User: The target is a nuclear transport factor 2 family protein from a Betaproteobacteria bacterium: MPHSLADKQAINDLVSRYNMAMDHAQANDWADTFTGDGELNIDGKTIAKGRAALVAMVENAAKGTYRGRHWVCNALIDGEGDTARLRMYVLSFNIVEGITPRVMGEYDDKLVRVNSEWKFKQRNITFVAGKSGIVR

The starting design is a 64-residue minibinder: SRRDEDIREFVRGMKQLDPEAQAKAVLAQFGADALQTPAFRRAMREQYGMTDEEIDRVVRKVLR

Folding the sequences together gives this model.
Amino acid sequence: MPHSLADKQAINDLVSRYNMAMDHAQANDWADTFTGDGELNIDGKTIAKGRAALVAMVENAAKGTYRGRHWVCNALIDGEGDTARLRMYVLSFNIVEGITPRVMGEYDDKLVRVNSEWKFKQRNITFVAGKSGIVR
Amino acid sequence: SRRDEDIREFVRGMKQLDPEAQAKAVLAQFGADALQTPAFRRAMREQYGMTDEEIDRVVRKVLR
Repeated sequence: MPHSLADKQAINDLVSRYNMAMDHAQANDWADTFTGDGELNIDGKTIAKGRAALVAMVENAAKGTYRGRHWVCNALIDGEGDTARLRMYVLSFNIVEGITPRVMGEYDDKLVRVNSEWKFKQRNITFVAGKSGIVR
Repeated sequence: SRRDEDIREFVRGMKQLDPEAQAKAVLAQFGADALQTPAFRRAMREQYGMTDEEIDRVVRKVLR
């Protein structure tokens, strides 16, 4: 079945909950946006898989004072039924003593609907800018 | 500095990651210039026993 407008809205809400929870160090709320076996990958490397690792990543980041904000756009939602592919752009910023860019990335995500809720099964991140600007 | 301390603490808290995954996590958390800091280099030496040459290889791979 094609995704409904309600499905697309719920997926956008999931993305907002993910970013708000990460940016505000809400580790359990952030991990709740993933399936229990969900994973976060960066350029083909798994950074966290499963709830315990996901929670720990945010809890560990929260120990420091270096804070950020994620800005996302260009959501493309493909697929049908209880699965979806989501592609987006992301800009992340450091907000300690001003606003400074961190990275530009692209998401390519696998989403599943479980118990009437959309969740990330996989979030795959590719960093596309900021790497070569720091060669020196 | 505060950023330097945050980088070292972050690396210590993510000890289950191999060095490449660790560098990618640091990049995501602090930005790519964090990989070029003495704090990151020291953290990688302490956590993984890496030489400066090994650290340079990982950083080049992650940044390229």

How does it sit?

Reply: The structures and changes in binding described here all come from computation, not experiment. The binder's first helix lies along target residues Asn60 to Tyr66. Its second runs past the target's Ile42, Lys45 and Phe127, while its tail reaches target Lys131.

User: What does A28F do? Ala28, in the second helix, touches target Phe127.

Reply: The candidate ranks better and becomes the parent sequence. Phe28 keeps that contact and adds the target's Met22, Leu40, Ile42, Met57 and Ile125. The ring probably fills a hydrophobic pocket that alanine leaves mostly empty.

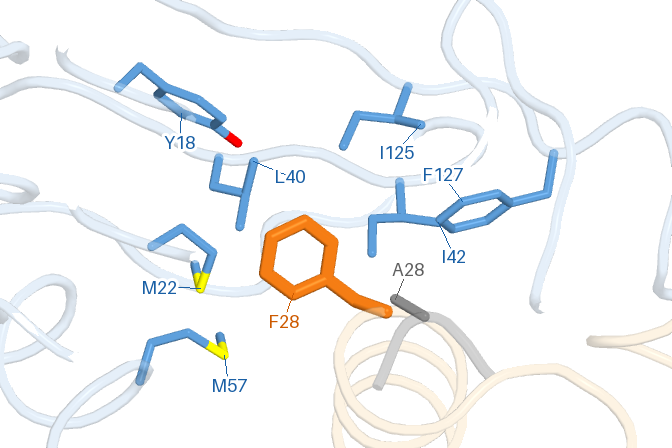
A28F amid target Met22, Leu40, Ile42, Met57, Ile125 and Phe127, with the old side chain gray, the new orange and target residues blue. These views use one predicted model apiece and draw its polar contacts as dashes; the description keeps to bonds found in a majority of the models.

User: And R3Y, K24Y and Q29M together? On the target, Arg3 touches Tyr66, Lys24 lies against Ile42 and Lys45, and Gln29 hydrogen-bonds to the backbone of Met57.

Reply: The ranking is about level, so the parent sequence stays. Tyr24 adds target Asp43 and Ile47, and Met29 meets Met22, but Tyr3 finds no lasting partner and the hydrogen bonds at 24 and 29 disappear. Gains and losses may cancel.

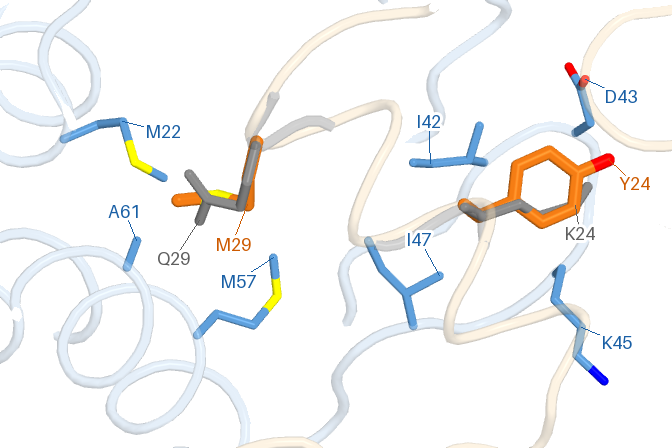
Q29M and K24Y near target Met22, Ile42, Lys45 and Met57.

User: What about K24N alone? Lys24 also hydrogen-bonds to the backbone of target Ile42.

Reply: It ranks far worse. Asn24 still touches Ile42 but loses the hydrogen bond and Lys45, and binder Phe10 and Ala25 slip off target Met57. Asparagine is probably too short to span this strand surface.

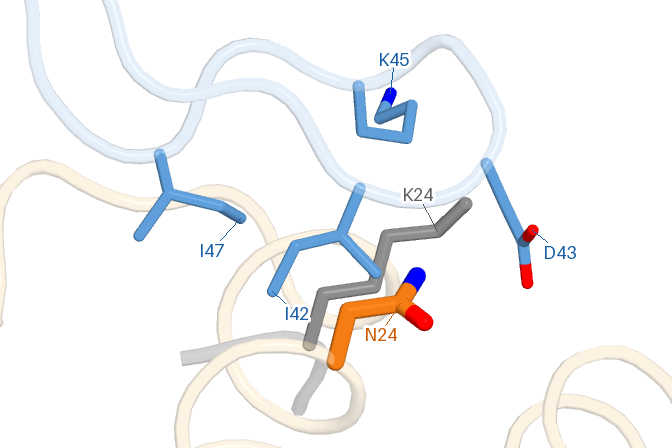
K24N beside target Ile42, Asp43, Lys45 and Ile47.

User: Suppose R3Y comes with R12K and E46A? Of the old residues, only Arg3 has a steady target partner, Tyr66.

Reply: There is little change in rank, and nothing is kept. Tyr3 takes over the Tyr66 contact while Lys12 and Ala46 stay clear of the target, which may explain the tie.

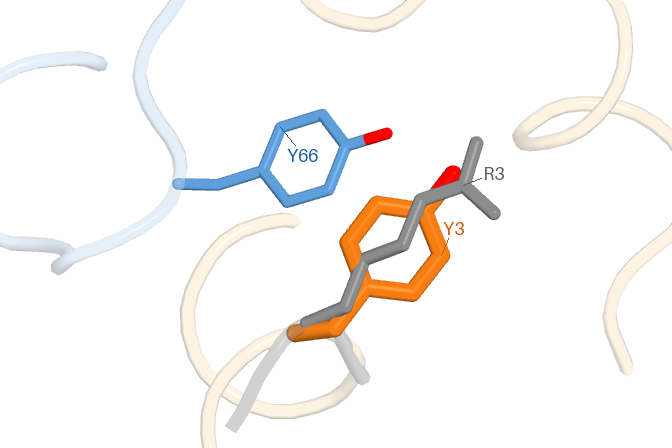
R3Y next to target Tyr66.

User: How do R3L, L17I and E20W fare? The old residues touch target Tyr66, Ile47 and Lys45, respectively.

Reply: Far worse in rank, with no reliable placement of the binder. That leaves no contacts to show which mutation is responsible.

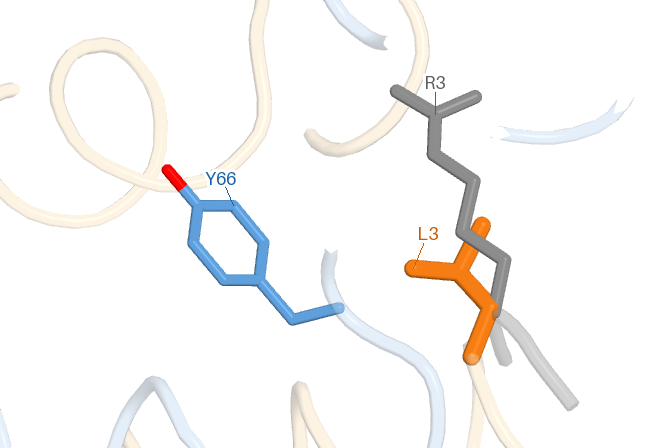
R3L with target Tyr66.

User: And L17A, in the loop where Leu17 rests on target Ile47?

Reply: This candidate ranks worse. Ala17 has no steady contact, and binder Phe28 loses target Phe127. Leucine's hydrophobic reach may help seat the neighbouring helix.

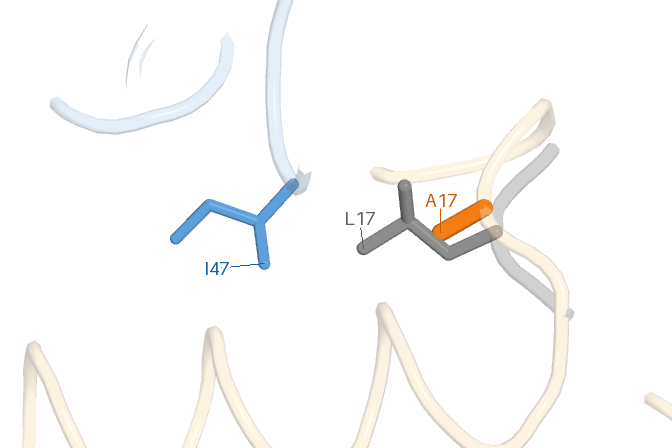
L17A beside target Ile47.

User: What happens with F30L, D33G and L63M? Phe30 lies against target Tyr66 and bonds to it through its backbone, Asp33 has no regular partner, and Leu63 touches target Lys131.

Reply: Together they rank worse. Leu30 and Met63 keep their packing partners, but Leu30's backbone bond moves to target Asn94, and binder Lys24 loses its bond to Ile42. Glycine might also loosen the third helix, though no cause is isolated.

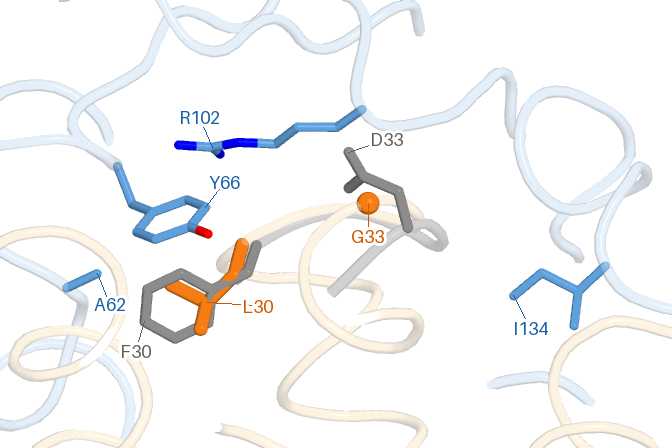
F30L and D33G with target Ala62, Tyr66, Arg102 and Ile134.

User: Does R64E matter? The binder's terminal Arg64 makes a backbone hydrogen bond to target Lys131.

Reply: It does, ranking worse. Glu64 loses that bond and only grazes target Arg136. The charge reversal may shift the tail, although a backbone bond needs no particular side chain.

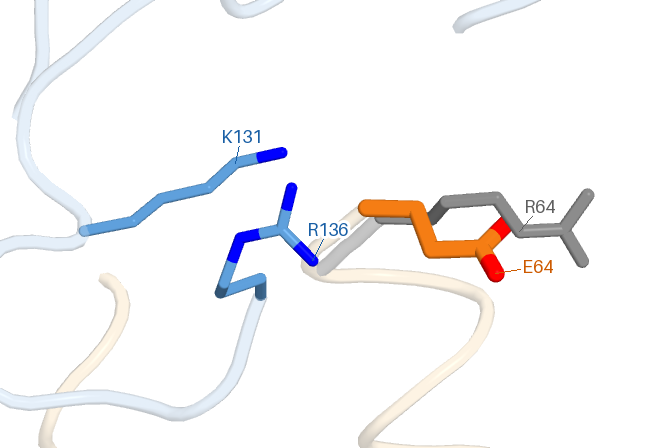
R64E near target Lys131 and Arg136.

User: What about F10L? Phe10, in the first helix, covers target Met57, Asn60 and Ala61.

Reply: The candidate ranks far worse. Leu10 holds only Asn60, which binder Met14 now loses. A broad, flat ring seems to cover this target helix in a way leucine cannot.

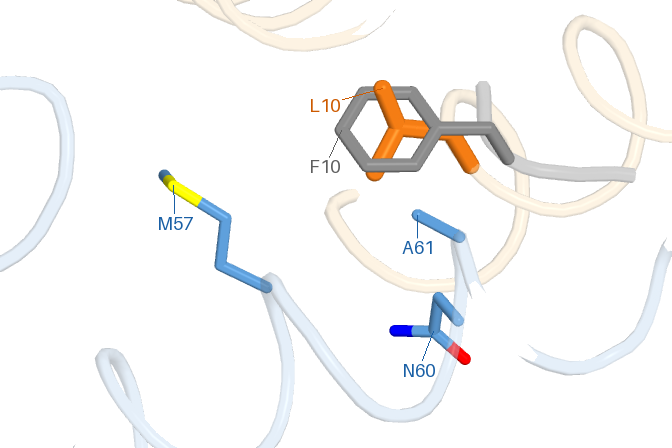
F10L facing target Met57, Asn60 and Ala61.

User: Now take M14L, K24L and A32Q. On the target, Met14 touches Ala56, Met57 and Asn60, Lys24 holds Ile42 and Lys45, and Ala32 meets Lys131.

Reply: The set ranks far below the parent sequence. Leu14 retains only Ala56, Leu24 adds Ile47 but cannot make lysine's hydrogen bond, and Gln32 bonds to the Gly130 backbone. Binder Ala25 and Gln29 also release Met57, so a weaker hold there is a plausible shared cause.

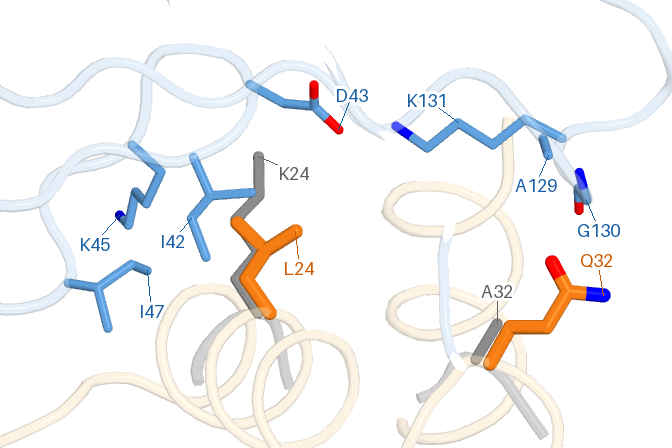
K24L and A32Q with target Ile42, Lys45, Ile47, Gly130 and Lys131.

User: How about L27D, F28V and L63Y? Leu27 touches target Phe127, Phe28 fills the pocket, and Leu63 meets target Lys131.

Reply: They rank far worse, and the binder's position becomes uncertain. A charge beside Phe127 and a smaller pocket residue could both hurt, but their effects cannot be separated.

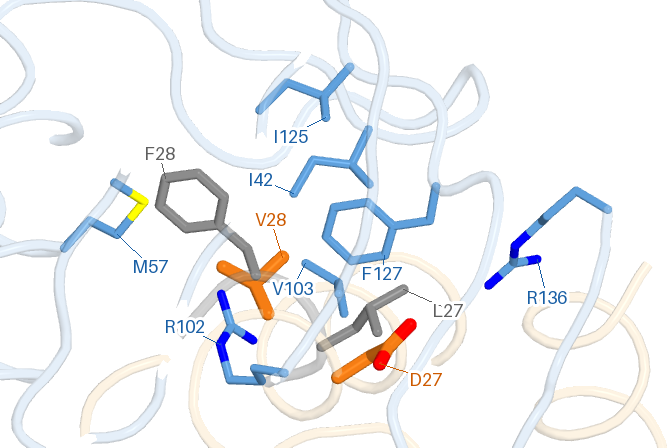
F28V and L27D near target Ile42, Met57, Val103, Ile125 and Phe127.

User: And G31Y? Gly31, in a loop, just brushes target Arg102 and Val103.

Reply: Tyrosine here ranks far worse and yields no dependable pose. There may be no room for a ring, or the turn may need glycine's flexibility.

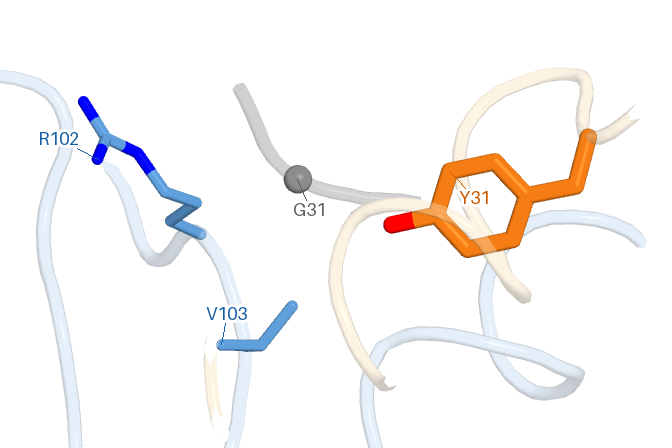
G31Y laid onto the parent sequence's pose, beside target Arg102 and Val103.

User: What does F10I do to the ring's patch on target Met57, Asn60 and Ala61?

Reply: It ranks far worse, without a trustworthy docking position. Isoleucine is hydrophobic, like leucine, so the ring's size and shape probably matter too.

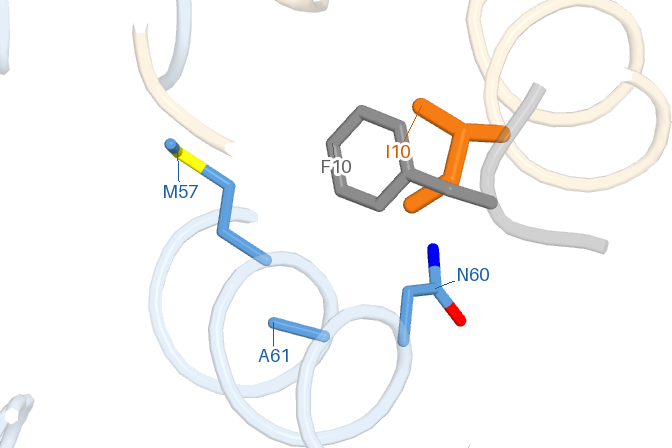
F10I with target Met57, Asn60 and Ala61.

User: Consider E9N, F10D and L63F. Glu9 skims target Lys63, Phe10 covers that patch, and binder Leu63 touches target Lys131.

Reply: This combination ranks far worse and has no settled pose. Losing Phe10 is the likely culprit, given its single replacements, though the other mutations may contribute.

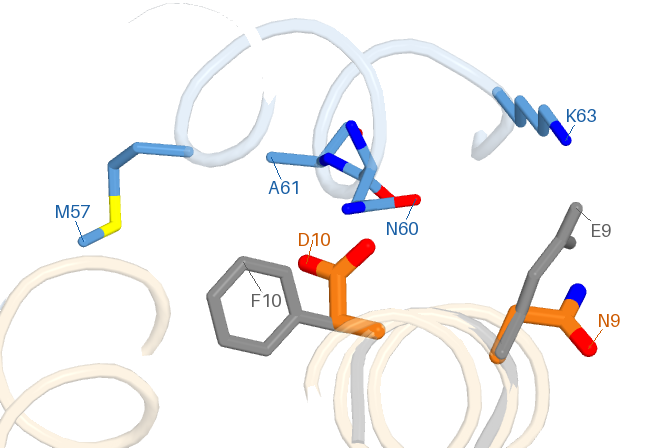
F10D and E9N laid onto the parent sequence's pose, near target Met57, Asn60, Ala61 and Lys63.

User: What of R3D, A25L and F28Q? Arg3 touches target Tyr66, Ala25 sits against target Met57, and Phe28 occupies the pocket.

Reply: The ranking is far worse, and no clear complex emerges. Polar glutamine likely suits the pocket poorly and leucine could crowd Met57, but neither is tested alone.

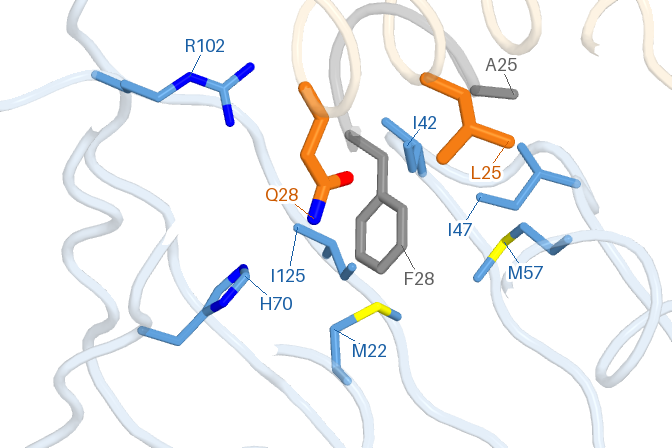
F28Q and A25L among target Met22, Ile42, Ile47, Met57 and Ile125.

User: And F30K, G31S and V62D? Phe30 rests on target Tyr66, while Gly31 lightly contacts target Arg102 and Val103, and Val62 grazes target Lys131.

Reply: With these the binder ranks far worse and cannot be placed with confidence. Disturbing the turn at 30 and 31 would fit the earlier results, but remains a guess.

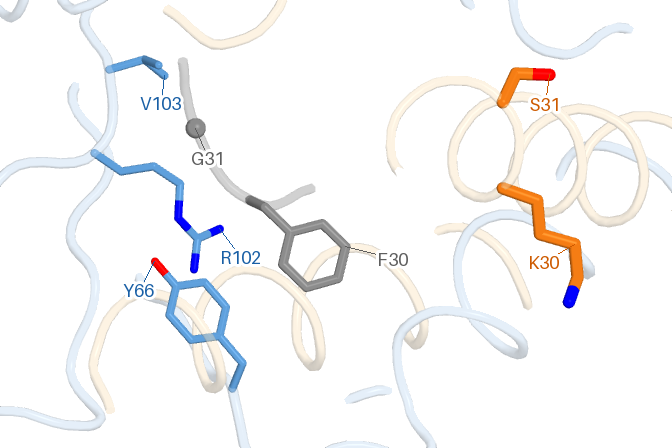
G31S and F30K laid onto the parent sequence's pose, with target Tyr66, Arg102 and Val103.

User: What about R2I, R3Y and K24Y? On the target, Arg2 brushes Thr65, Arg3 touches Tyr66, and Lys24 holds Ile42 and Lys45.

Reply: This candidate ranks better, and all three mutations enter the parent sequence. Ile2 meets target Val96 and makes a backbone hydrogen bond to Arg67. Tyr3 lies against Arg67 and hydrogen-bonds to Asn94, while Tyr24 spans Ile42, Asp43 and Lys45. Both tyrosines give only a tie alongside Q29M, so the gain may come from the reseated N-terminus, from keeping Gln29, or both.

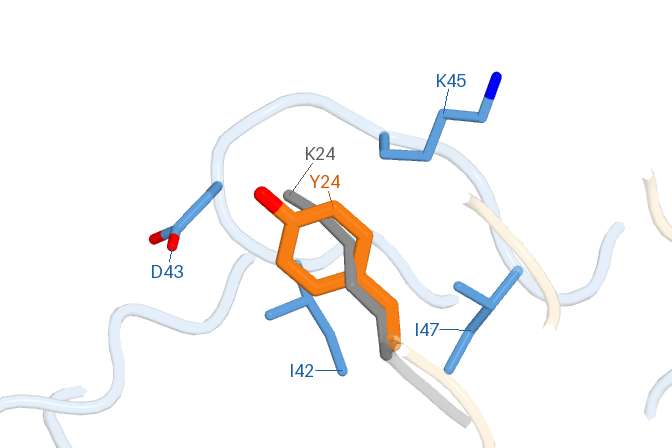
K24Y against target Ile42, Asp43, Lys45 and Ile47.

User: How does A32P do? Ala32, in the third helix, now lightly touches target Arg102, Val103, Gly130 and Lys131.

Reply: It ranks about the same and is not carried forward. Pro32 nestles against Arg102 and Gly130, but binder Tyr3 and Gln29 each lose a hydrogen bond, perhaps offsetting that. Proline is often tolerated at the start of a helix.

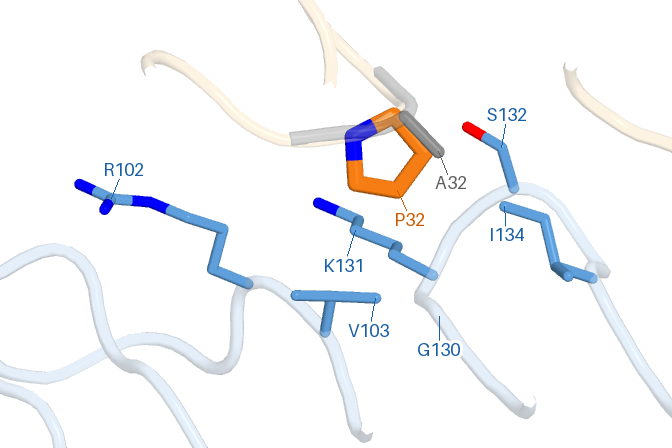
A32P near target Arg102, Val103, Gly130 and Lys131.

User: And I2P, Q22M and Q29M? Ile2 holds target Arg67 and Val96, Gln22 has no steady partner, and Gln29 hydrogen-bonds to target Met57, Thr65 and Arg102.

Reply: The rank hardly moves, so the parent sequence stands. Pro2 only skims target Thr65 and Glu97, and the binder's Met22 makes no lasting contact. Met29 keeps the backbone bond to Arg102 and trades the others for packing on target Met22 and Met57, which may compensate.

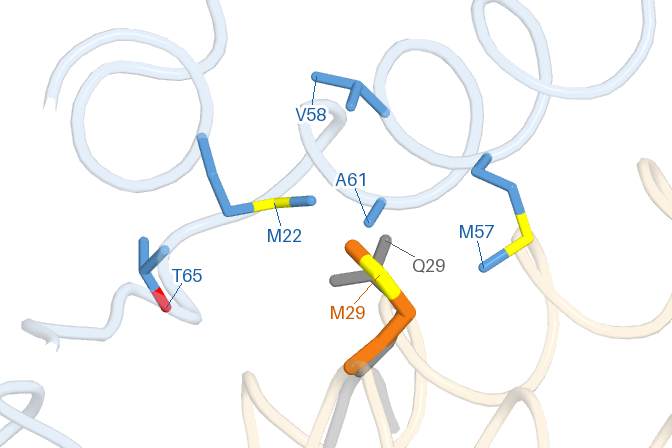
Q29M among target Met22, Met57, Val58, Ala61 and Thr65.

User: Which design comes out best overall?

Reply: The one carrying R2I, R3Y, K24Y and A28F. It ranks far better than the start, and its predicted interface is confident: SIYDEDIREFVRGMKQLDPEAQAYAVLFQFGADALQTPAFRRAMREQYGMTDEEIDRVVRKVLR

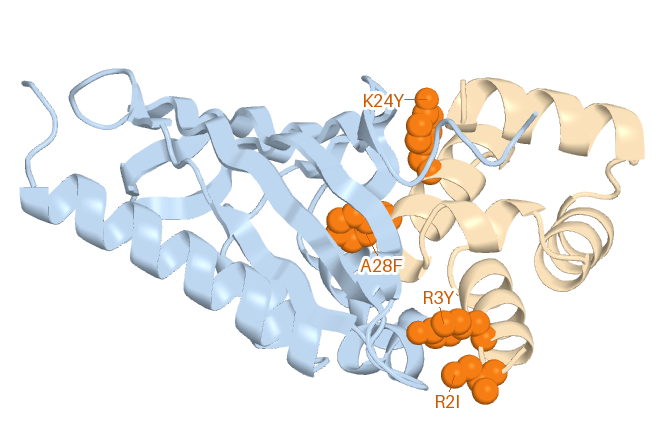
The final complex, with the target pale blue, the binder pale orange and side chains differing from the start as orange spheres.

User: So what does this target want from a binder?

Reply: The predictions favor two aromatic anchors: Phe28 in the target's hydrophobic pocket around Met22, Leu40, Ile42, Met57 and Ile125, and Phe10 across its Met57, Asn60 and Ala61. Position 24 suits a long side chain with a polar tip, tyrosine or lysine, spanning target Ile42 and Lys45. Leu17 does better than alanine, and Arg64 better than glutamate.

With less certainty, since the evidence comes from combined mutations, they favor Ile2 and Tyr3 near target Arg67, Asn94 and Val96, along with keeping Met14, Ala25, Leu27 and Phe30. Positions 29 and 32 appear more forgiving. For predicted binding, avoid smaller or polar replacements at either anchor, a short side chain at 24, and bulk at Gly31.